Shaping a minibinder to the surface of carbonic anhydrase

This site on carbonic anhydrase poses a problem of mixed chemistry. A binder must cover the greasy side chains of the target's leucine, methionine and phenylalanine while accommodating the hydroxyl groups and charges around them. All binding effects described here are predictions, made by evaluating interfaces that are themselves computed rather than measured.

The target sequence: MSNSYEQIFENNRKWVESKLSQDQDFFTNLAATQTPEYLYIGCSDSRATAEELMGAKPGEVFVTRNIANVVNTLDMSSTSVIQYAVEHLKVKHIIVCGHYNCGGVKAAMTPQDLGLLNPWLRNIRDVYRLHQAELDAIEDEHKRYDRLVELNVQEQCINVIKMACVQERYITENFPIVHGWVFDLRTGKLIDLEIDFENILKDIQKIYDLTNSDWMMRNK

The starting binder, with 68 residues in four helices: GVSREQLDRFYRAQLGVSYDEDMAAAREELSEVARENGVSEDEVLAALEAWAESRDLQEAARRWLREN

Modelled complex:
């Protein structure tokens, strides 16, 4: 076996051959201007690329990661990435993807003071509080942990849907649509939580009805 | 509009960091996001500036200030 450095170029050659056998224009299209169809918001604990687990073509996925795939609607990094993807890139899909055994979710379940991480972890602790009756009813700690991972993705999807840029684009252009996924690192399985985007949006619009139709005109 | 001092109070209450600290951290993080995705750093940072001047942020801060 060649050393690991030399193997990189053999791997690259095989990668090129594989892509060309599937699509002779693959690299020509890669070199052209591309508009991603997906915004992927994942956990910074990355072990597989979003493109790899999605089977996506290069340039199809715009990726950002943070601790526990949180979307805080006041955090400038999170909100700016979403606004850029929605308004400039005009993505058709926004995916919030968590994973089982997420360290950030586990840290949020402990009472330990983690200094500067405490405000970030509060986002996840708030999810626990919102779903406390369900979560506390789960006796198995591992199942409770897994469920909190899922509920965190759900609540962060709701936070994405609450953003005005998302709502405005959907109303006028039928996109983007928000999805929640959980990736299982032990099996490679990607689980669609089947977030009911339409009903969540409808419920949000009921609360903010004046902001949805009259919001730009300050009807409050 | 909402003053920088008022935004700073809002951010400290909500996120535990000042407005300027969150802005600085966001600029650094967004530069990395742009590099990782092969998109224009200037365009991504312009989106940050647009969001920072957005009506959404201003209205959220105003609502909080009326109660605090």
């Amino acid at each position: 076996m060649s050393n690991s450095y030399e193997q990189i170029f053999e791997n690259n050659r095989k990668w090129v051959e594989s892509k060309l056998s599937q699509d002779q224009d693959f690299f020509t299209n890669l070199a052209a201007t591309q508009t991603p169809e997906y915004l992927y918001i994942g956990c910074s604990d990355s072990r597989a690329t979003a493109e790899e687990l999605m089977g996506a073509k290069p340039g199809e996925v715009f990726v950002t990661r943070n601790i526990a795939n949180v979307v805080n609607t006041l955090d400038m990094s999170s909100t700016s990435v979403i606004q850029y993807a929605v308004e400039h890139l005009k993505v058709k899909h926004i995916i919030v993807c968590g994973h089982y055994n997420c360290g950030g979710v586990k840290a949020a379940m402990t009472p330990q003071d983690l200094g500067l991480l405490n405000p970030w972890l509060r986002n996840i602790r708030d999810v626990y509080r919102l779903h406390q009756a369900e979560l506390d009813a789960i006796e198995d700690e591992h199942k409770r942990y897994d469920r909190l991972v899922e509920l965190n993705v759900q609540e962060q999807c709701i936070n994405v849907i609450k953003m005005a840029c998302v709502q405005e684009r959907y109303i006028t252009e039928n996109f983007p649509i928000v999805h929640g996924w959980v990736f299982d690192l032990r099996t490679g399985k990607l689980i669609d939580l089947e977030i009911d985007f339409e009903n969540i949006l409808k419920d949000i619009q009921k609360i903010y009805d004046l902001t949805n139709s009259d919001w730009m005109m300050r009807n409050k | 509009g909402v003053s920088r001092e008022q935004l700073d109070r809002f951010y400290r209450a909500q996120l535990g960091v000042s407005y300027d600290e969150d802005m600085a951290a966001a600029r650094e993080e967004l530069s990395e996001v742009a590099r990782e995705n092969g998109v224009s750093e200037d365009e991504v940072l312009a989106a940050l500036e647009a969001w920072a001047e957005s009506r959404d942020l201003q209205e959220a801060a105003r609502r909080w200030l009326r109660e605090n």

Each variant is built on the incumbent, the best design so far, and compared with it.

The first variant has threonine in place of Leu30, which rests on target Ser80 and Val81, and serine in place of Glu43, which hydrogen-bonds to target Tyr84 and His88. The pair is computed to be unfavorable. Thr30 touches target Ser77 instead, and Ser43 meets Tyr84 without either hydrogen bond, so lost reach is a plausible cause.

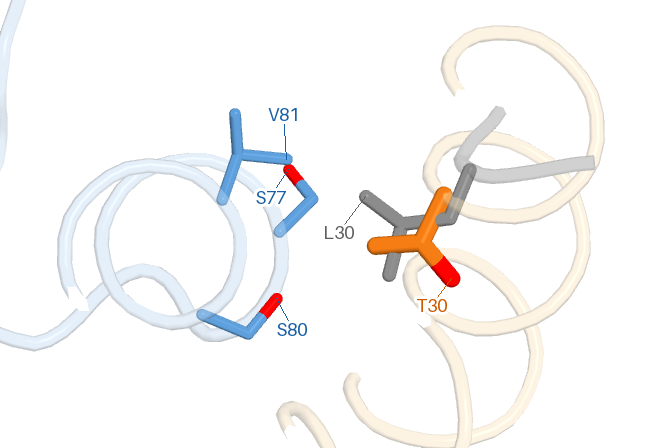
Threonine (orange) in place of Leu30 (gray), with target Ser77, Ser80 and Val81 (blue). These views use one predicted model apiece and draw its polar contacts as dashes; the text follows the consensus of the predictions, so the two can differ.

Next come arginine in place of Met23, which lies against target Met76, and aspartate in place of Glu43, the partner of target Tyr84 and His88. This is computed to be strongly unfavorable, and the binder cannot be placed reliably. A charge beside Met76 may be costly, but no contacts are available to confirm it.

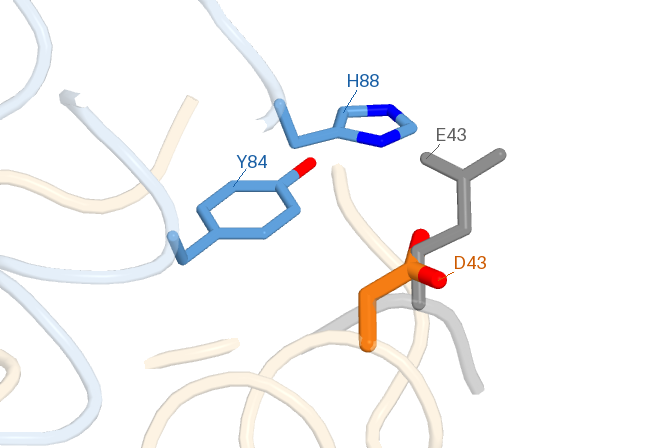
Aspartate in place of Glu43, overlaid on the earlier pose, with target Tyr84 and His88.

In the first helix, a variant puts tryptophan in place of Gln14 and methionine in place of Leu15. Both original residues touch target Leu74, and the backbone of Gln14 hydrogen-bonds to target Arg122. The computed effect is very unfavorable, with no dependable binding geometry. The bulky indole may crowd this region.

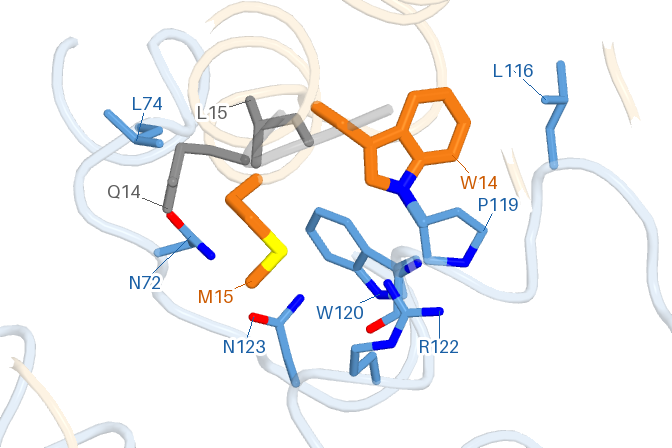
Tryptophan in place of Gln14 and methionine in place of Leu15, near target Leu74, Pro119, Trp120 and Arg122.

Glycine in place of Leu15, a neighbor of target Leu74, comes with leucine in place of Val33, which sits on target Phe62. Together they are computed to be unfavorable. Leu33 adds target Thr64 and Val81, but Gly15 has no lasting contact, and binder Asp22 loses its hydrogen bond to the target backbone. Glycine probably sacrifices both packing and helix stability.

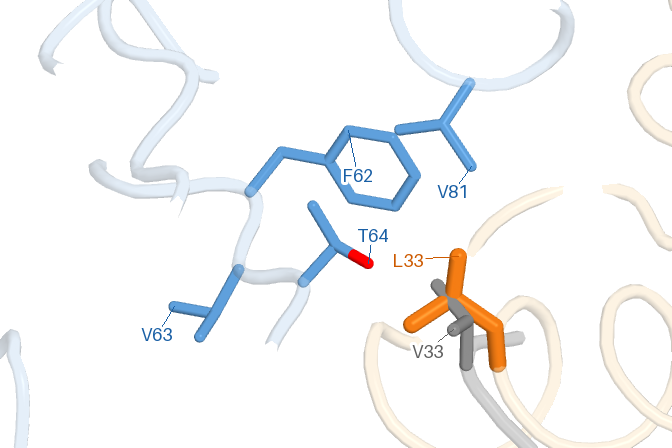
Leucine in place of Val33, with target Phe62, Val63, Thr64 and Val81.

Another variant has glutamate in place of Gln14, beside target Leu74 and Arg122, and arginine in place of Ala50, which only grazes target Gln83 from the third helix. It is computed to be favorable and becomes the incumbent. Glu14 keeps the glutamine's contacts, while Arg50 forms a salt bridge with target Glu87. That long reach to an opposite charge is the likeliest benefit, although neither substitution is tested alone.

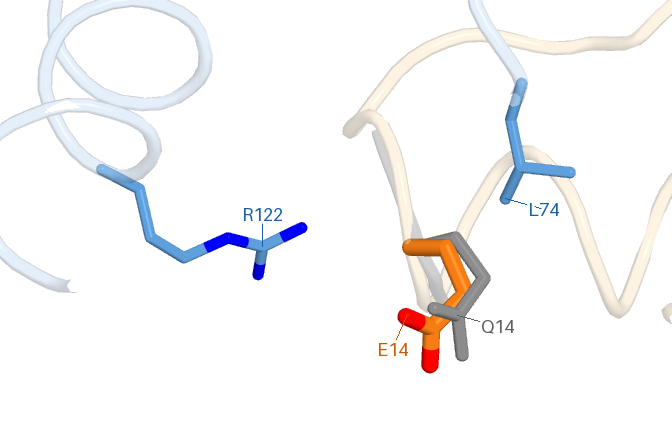
Glutamate in place of Gln14, with target Leu74 and Arg122.

Arginine in place of Ala13, which brushes target Arg122, is paired with isoleucine in place of Leu30, over target Ser80 and Val81. The result is computed to be strongly unfavorable, and no trustworthy complex emerges. Repulsion between the arginines could contribute, as could a beta-branched side chain within the helix.

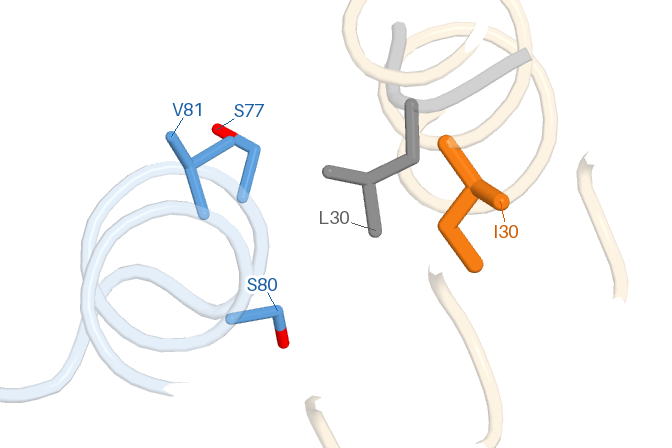
Isoleucine in place of Leu30, overlaid on the earlier pose, with target Ser77, Ser80 and Val81.

The next substitutions are asparagine in place of Ala26, tucked against target Met76 and Ser77, and proline in place of Arg66, which touches target Met217 from the fourth helix. They are computed to be highly unfavorable, leaving the binder's position uncertain. Asparagine may not fit the alanine's space, and proline tends to break helices.

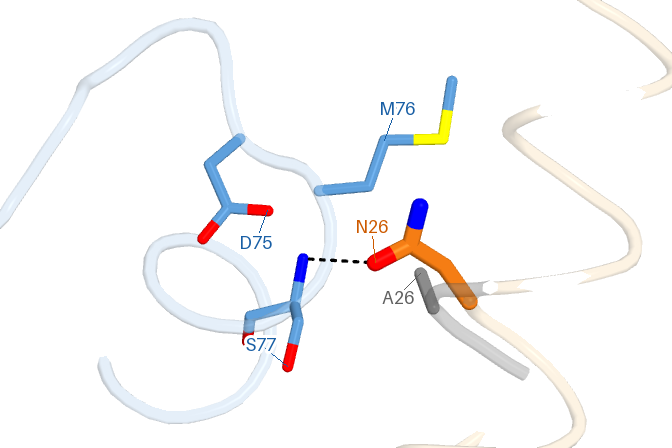
Asparagine in place of Ala26, with target Asp75, Met76 and Ser77.

Lysine in place of Arg55 and serine in place of Arg63 alter fourth-helix residues that have no consistent target partner. The variant is computed to be unfavorable. Neither new residue engages the target, and binder Glu36 even gains a salt bridge to target Arg65, so the contacts do not explain the result.

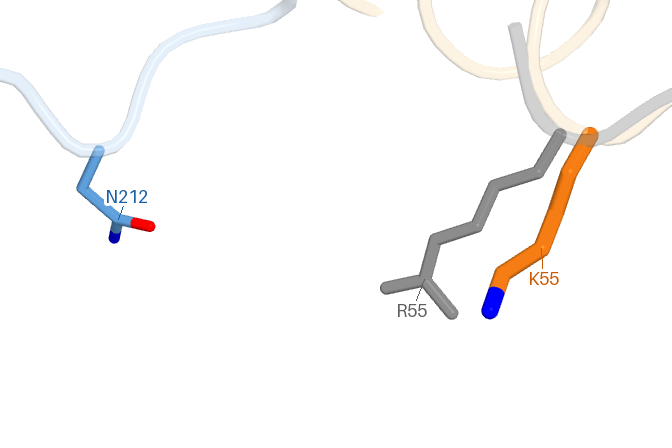
Lysine in place of Arg55, with target Asn212.

Serine in place of Tyr19, which leans on target Met76, accompanies leucine in place of Val39, a loop residue against target Phe62 and Tyr84. The computed outcome is strongly unfavorable, with no well-defined docking. Serine may uncover Met76, or leucine may be too large beside the aromatic rings.

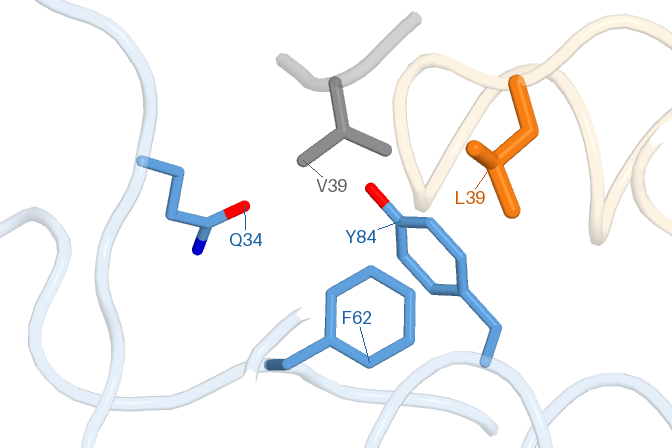
Leucine in place of Val39, overlaid on the earlier pose, with target Gln34, Phe62 and Tyr84.

A further variant puts methionine in place of Glu14, next to target Leu74 and Arg122, and tryptophan in place of Val39, on target Phe62 and Tyr84. It is computed to be very unfavorable, and the complex is again uncertain. A spot that suits valine may have no room for an indole.

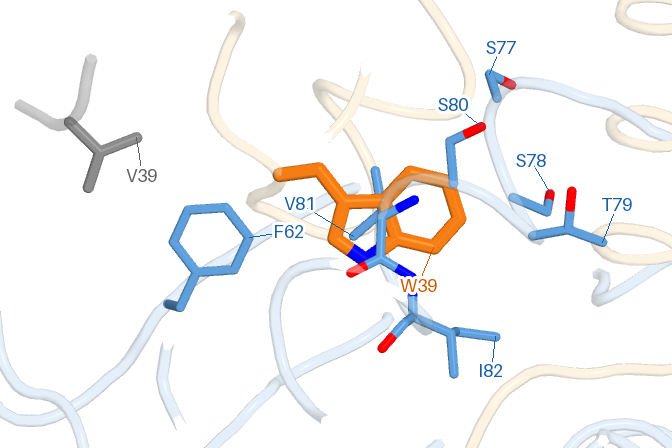
Tryptophan in place of Val39, overlaid on the earlier pose, with target Phe62 and Ser77 through Ile82.

Phenylalanine in place of Glu14, by target Leu74 and Arg122, is combined with isoleucine in place of Met23, on target Met76. These are computed to be strongly unfavorable and yield no credible arrangement. The ring may suit Arg122 less well than a polar group, or isoleucine may lack methionine's flexible reach.

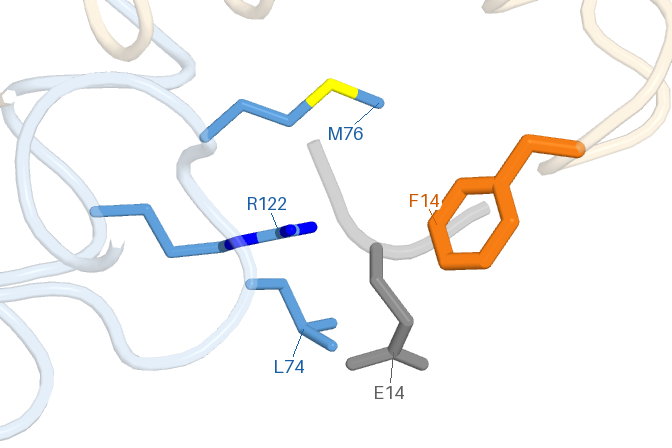
Phenylalanine in place of Glu14, overlaid on the earlier pose, with target Leu74, Met76 and Arg122.

Now consider serine in place of Asp22 and aspartate in place of Glu43. Asp22 touches target Met76 and hydrogen-bonds to its backbone, close to target Asp75, while the incumbent's Glu43 bonds to target His88. The pair is computed to be favorable and is carried forward. Ser22 still touches Met76, giving up the hydrogen bond but also the like-charge pairing, and Asp43 keeps the His88 bond while contacting target Tyr84. Relief of repulsion may help, though the credit cannot be divided. Since Asp43 is tolerated here, Arg23 looks the likelier cause of the earlier setback.

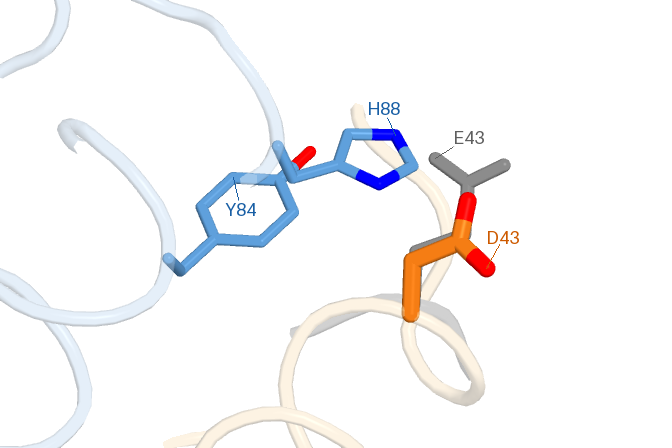
Aspartate in place of Glu43, with target Tyr84 and His88.

The following variant has aspartate in place of Glu14, which contacts target Leu74 and Arg122, and methionine in place of Arg50, the partner of target Glu87. Its computed effect is unfavorable. Asp14 keeps Leu74 but loses the backbone hydrogen bond to Arg122, and Met50 merely skims target Gln83 and Glu87. Length without charge seems insufficient at position 50, although either loss could matter.

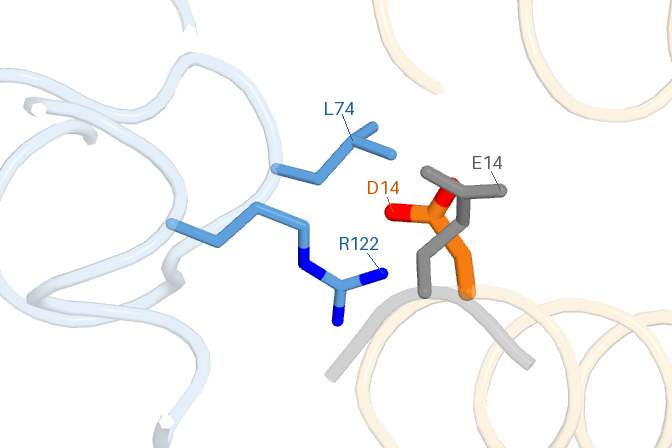
Aspartate in place of Glu14, with target Leu74 and Arg122.

Methionine goes in place of both Tyr11 and Val39. Tyr11 covers target Leu74 and Met76 and hydrogen-bonds to the Leu74 backbone, while Val39 meets target Phe62 and Tyr84. The change is computed to be highly unfavorable. Met39 retains both aromatic partners, but Met11 hardly reaches Met76. Binder Phe10 and Glu14 also leave Leu74, and binder Tyr19 leaves Met76, suggesting that Tyr11 anchors this end of the interface.

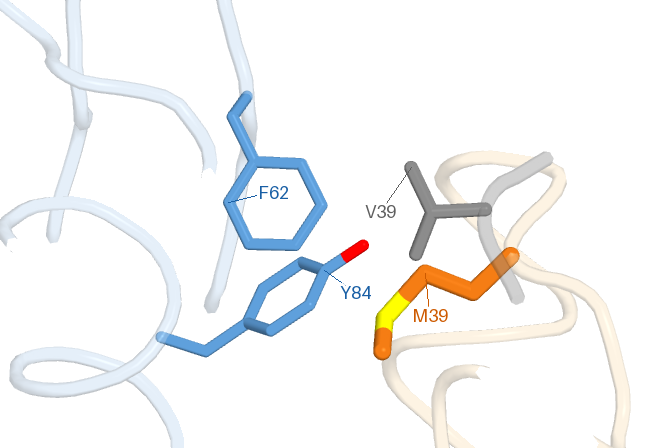
Methionine in place of Val39, with target Phe62 and Tyr84.

Methionine in place of Leu30, now on target Ser77 and Ser80, comes with lysine in place of Ala47, on target Gln83 and Tyr84. This variant is computed to be strongly unfavorable. Met30 adds target Val81 and Lys47 pairs with target Glu87, but binder Arg50 loses that same partner and binder Trp51 loses a hydrogen bond to target Thr79. The lysine appears to displace an existing salt bridge, which may explain only part of so large a drop.

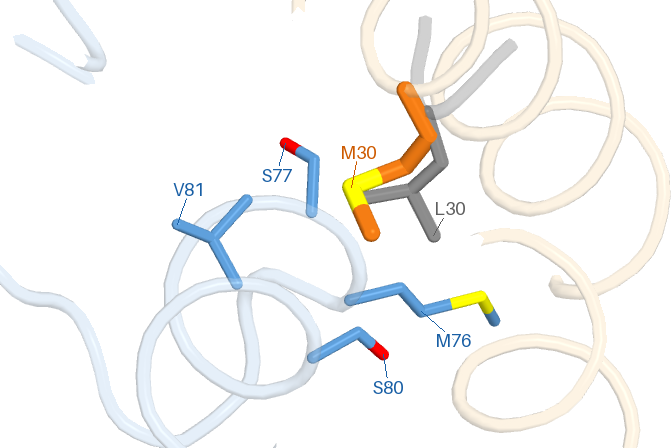
Methionine in place of Leu30, with target Met76, Ser77, Ser80 and Val81.

In the third helix, a variant has alanine in place of Leu48, which touches target Met76 and Ser80, and tyrosine in place of Trp51, which covers target Leu74, Met76 and Thr79 and hydrogen-bonds to the threonine. It is computed to be favorable and becomes the incumbent. Ala48 makes little contact, but Tyr51 hydrogen-bonds to the backbone of target Thr73 and lies against target Met76, Thr79, Gln83 and Met163. The smaller pair may let the ring settle where its hydroxyl finds a partner.

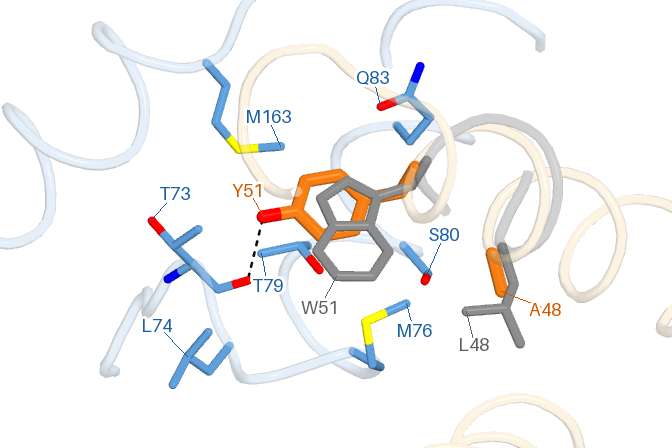
Alanine in place of Leu48 and tyrosine in place of Trp51, with target Thr73, Met76, Thr79, Ser80, Gln83 and Met163.

This incumbent is the best design overall, computed to be far more favorable than the start. It carries Glu14, Ser22, Asp43, Ala48, Arg50 and Tyr51, and its interface is predicted with confidence.

The final sequence: GVSREQLDRFYRAELGVSYDESMAAAREELSEVARENGVSEDDVLAAAERYAESRDLQEAARRWLREN

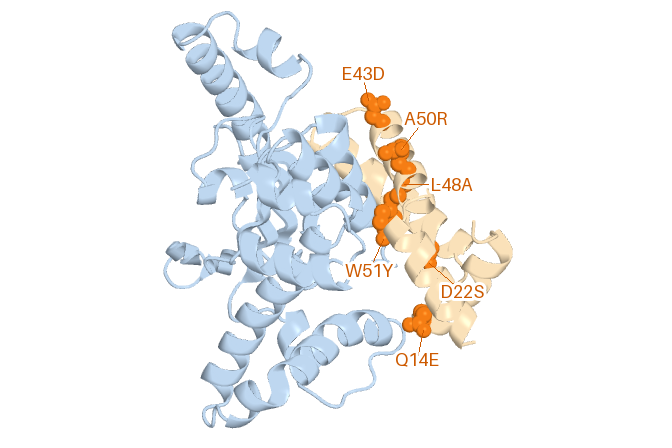
The final complex, with the target pale blue, the binder pale orange and the substituted side chains as orange spheres.

The predictions favor a binder that covers target Leu74 with Phe10, Tyr11 and Leu15, and target Met76 with Tyr19, Met23 and a small Ala26. Tyrosines at binder positions 11 and 51 combine packing with hydrogen bonds to the target backbone. Farther along, the preferred binder residues are leucine at 30, compact valines at 33 and 39 against target Phe62, and alanine at 47 against target Tyr84.

Around this core, the predictions favor complementary polar groups: binder Arg50 opposite target Glu87, an acid at 43 beside target His88, a neutral residue at 22 near target Asp75, and Glu14, which forms a salt bridge with target Arg122 in the final model. They disfavor enlarging the binder's Ala26 or Val39, stripping side chains from around target Leu74 and Met76 at positions 11, 15 and 19, adding a rival for Arg50's partner, and putting glycine or proline in a helix. Because every substitution comes paired with another, each single-position preference remains an inference.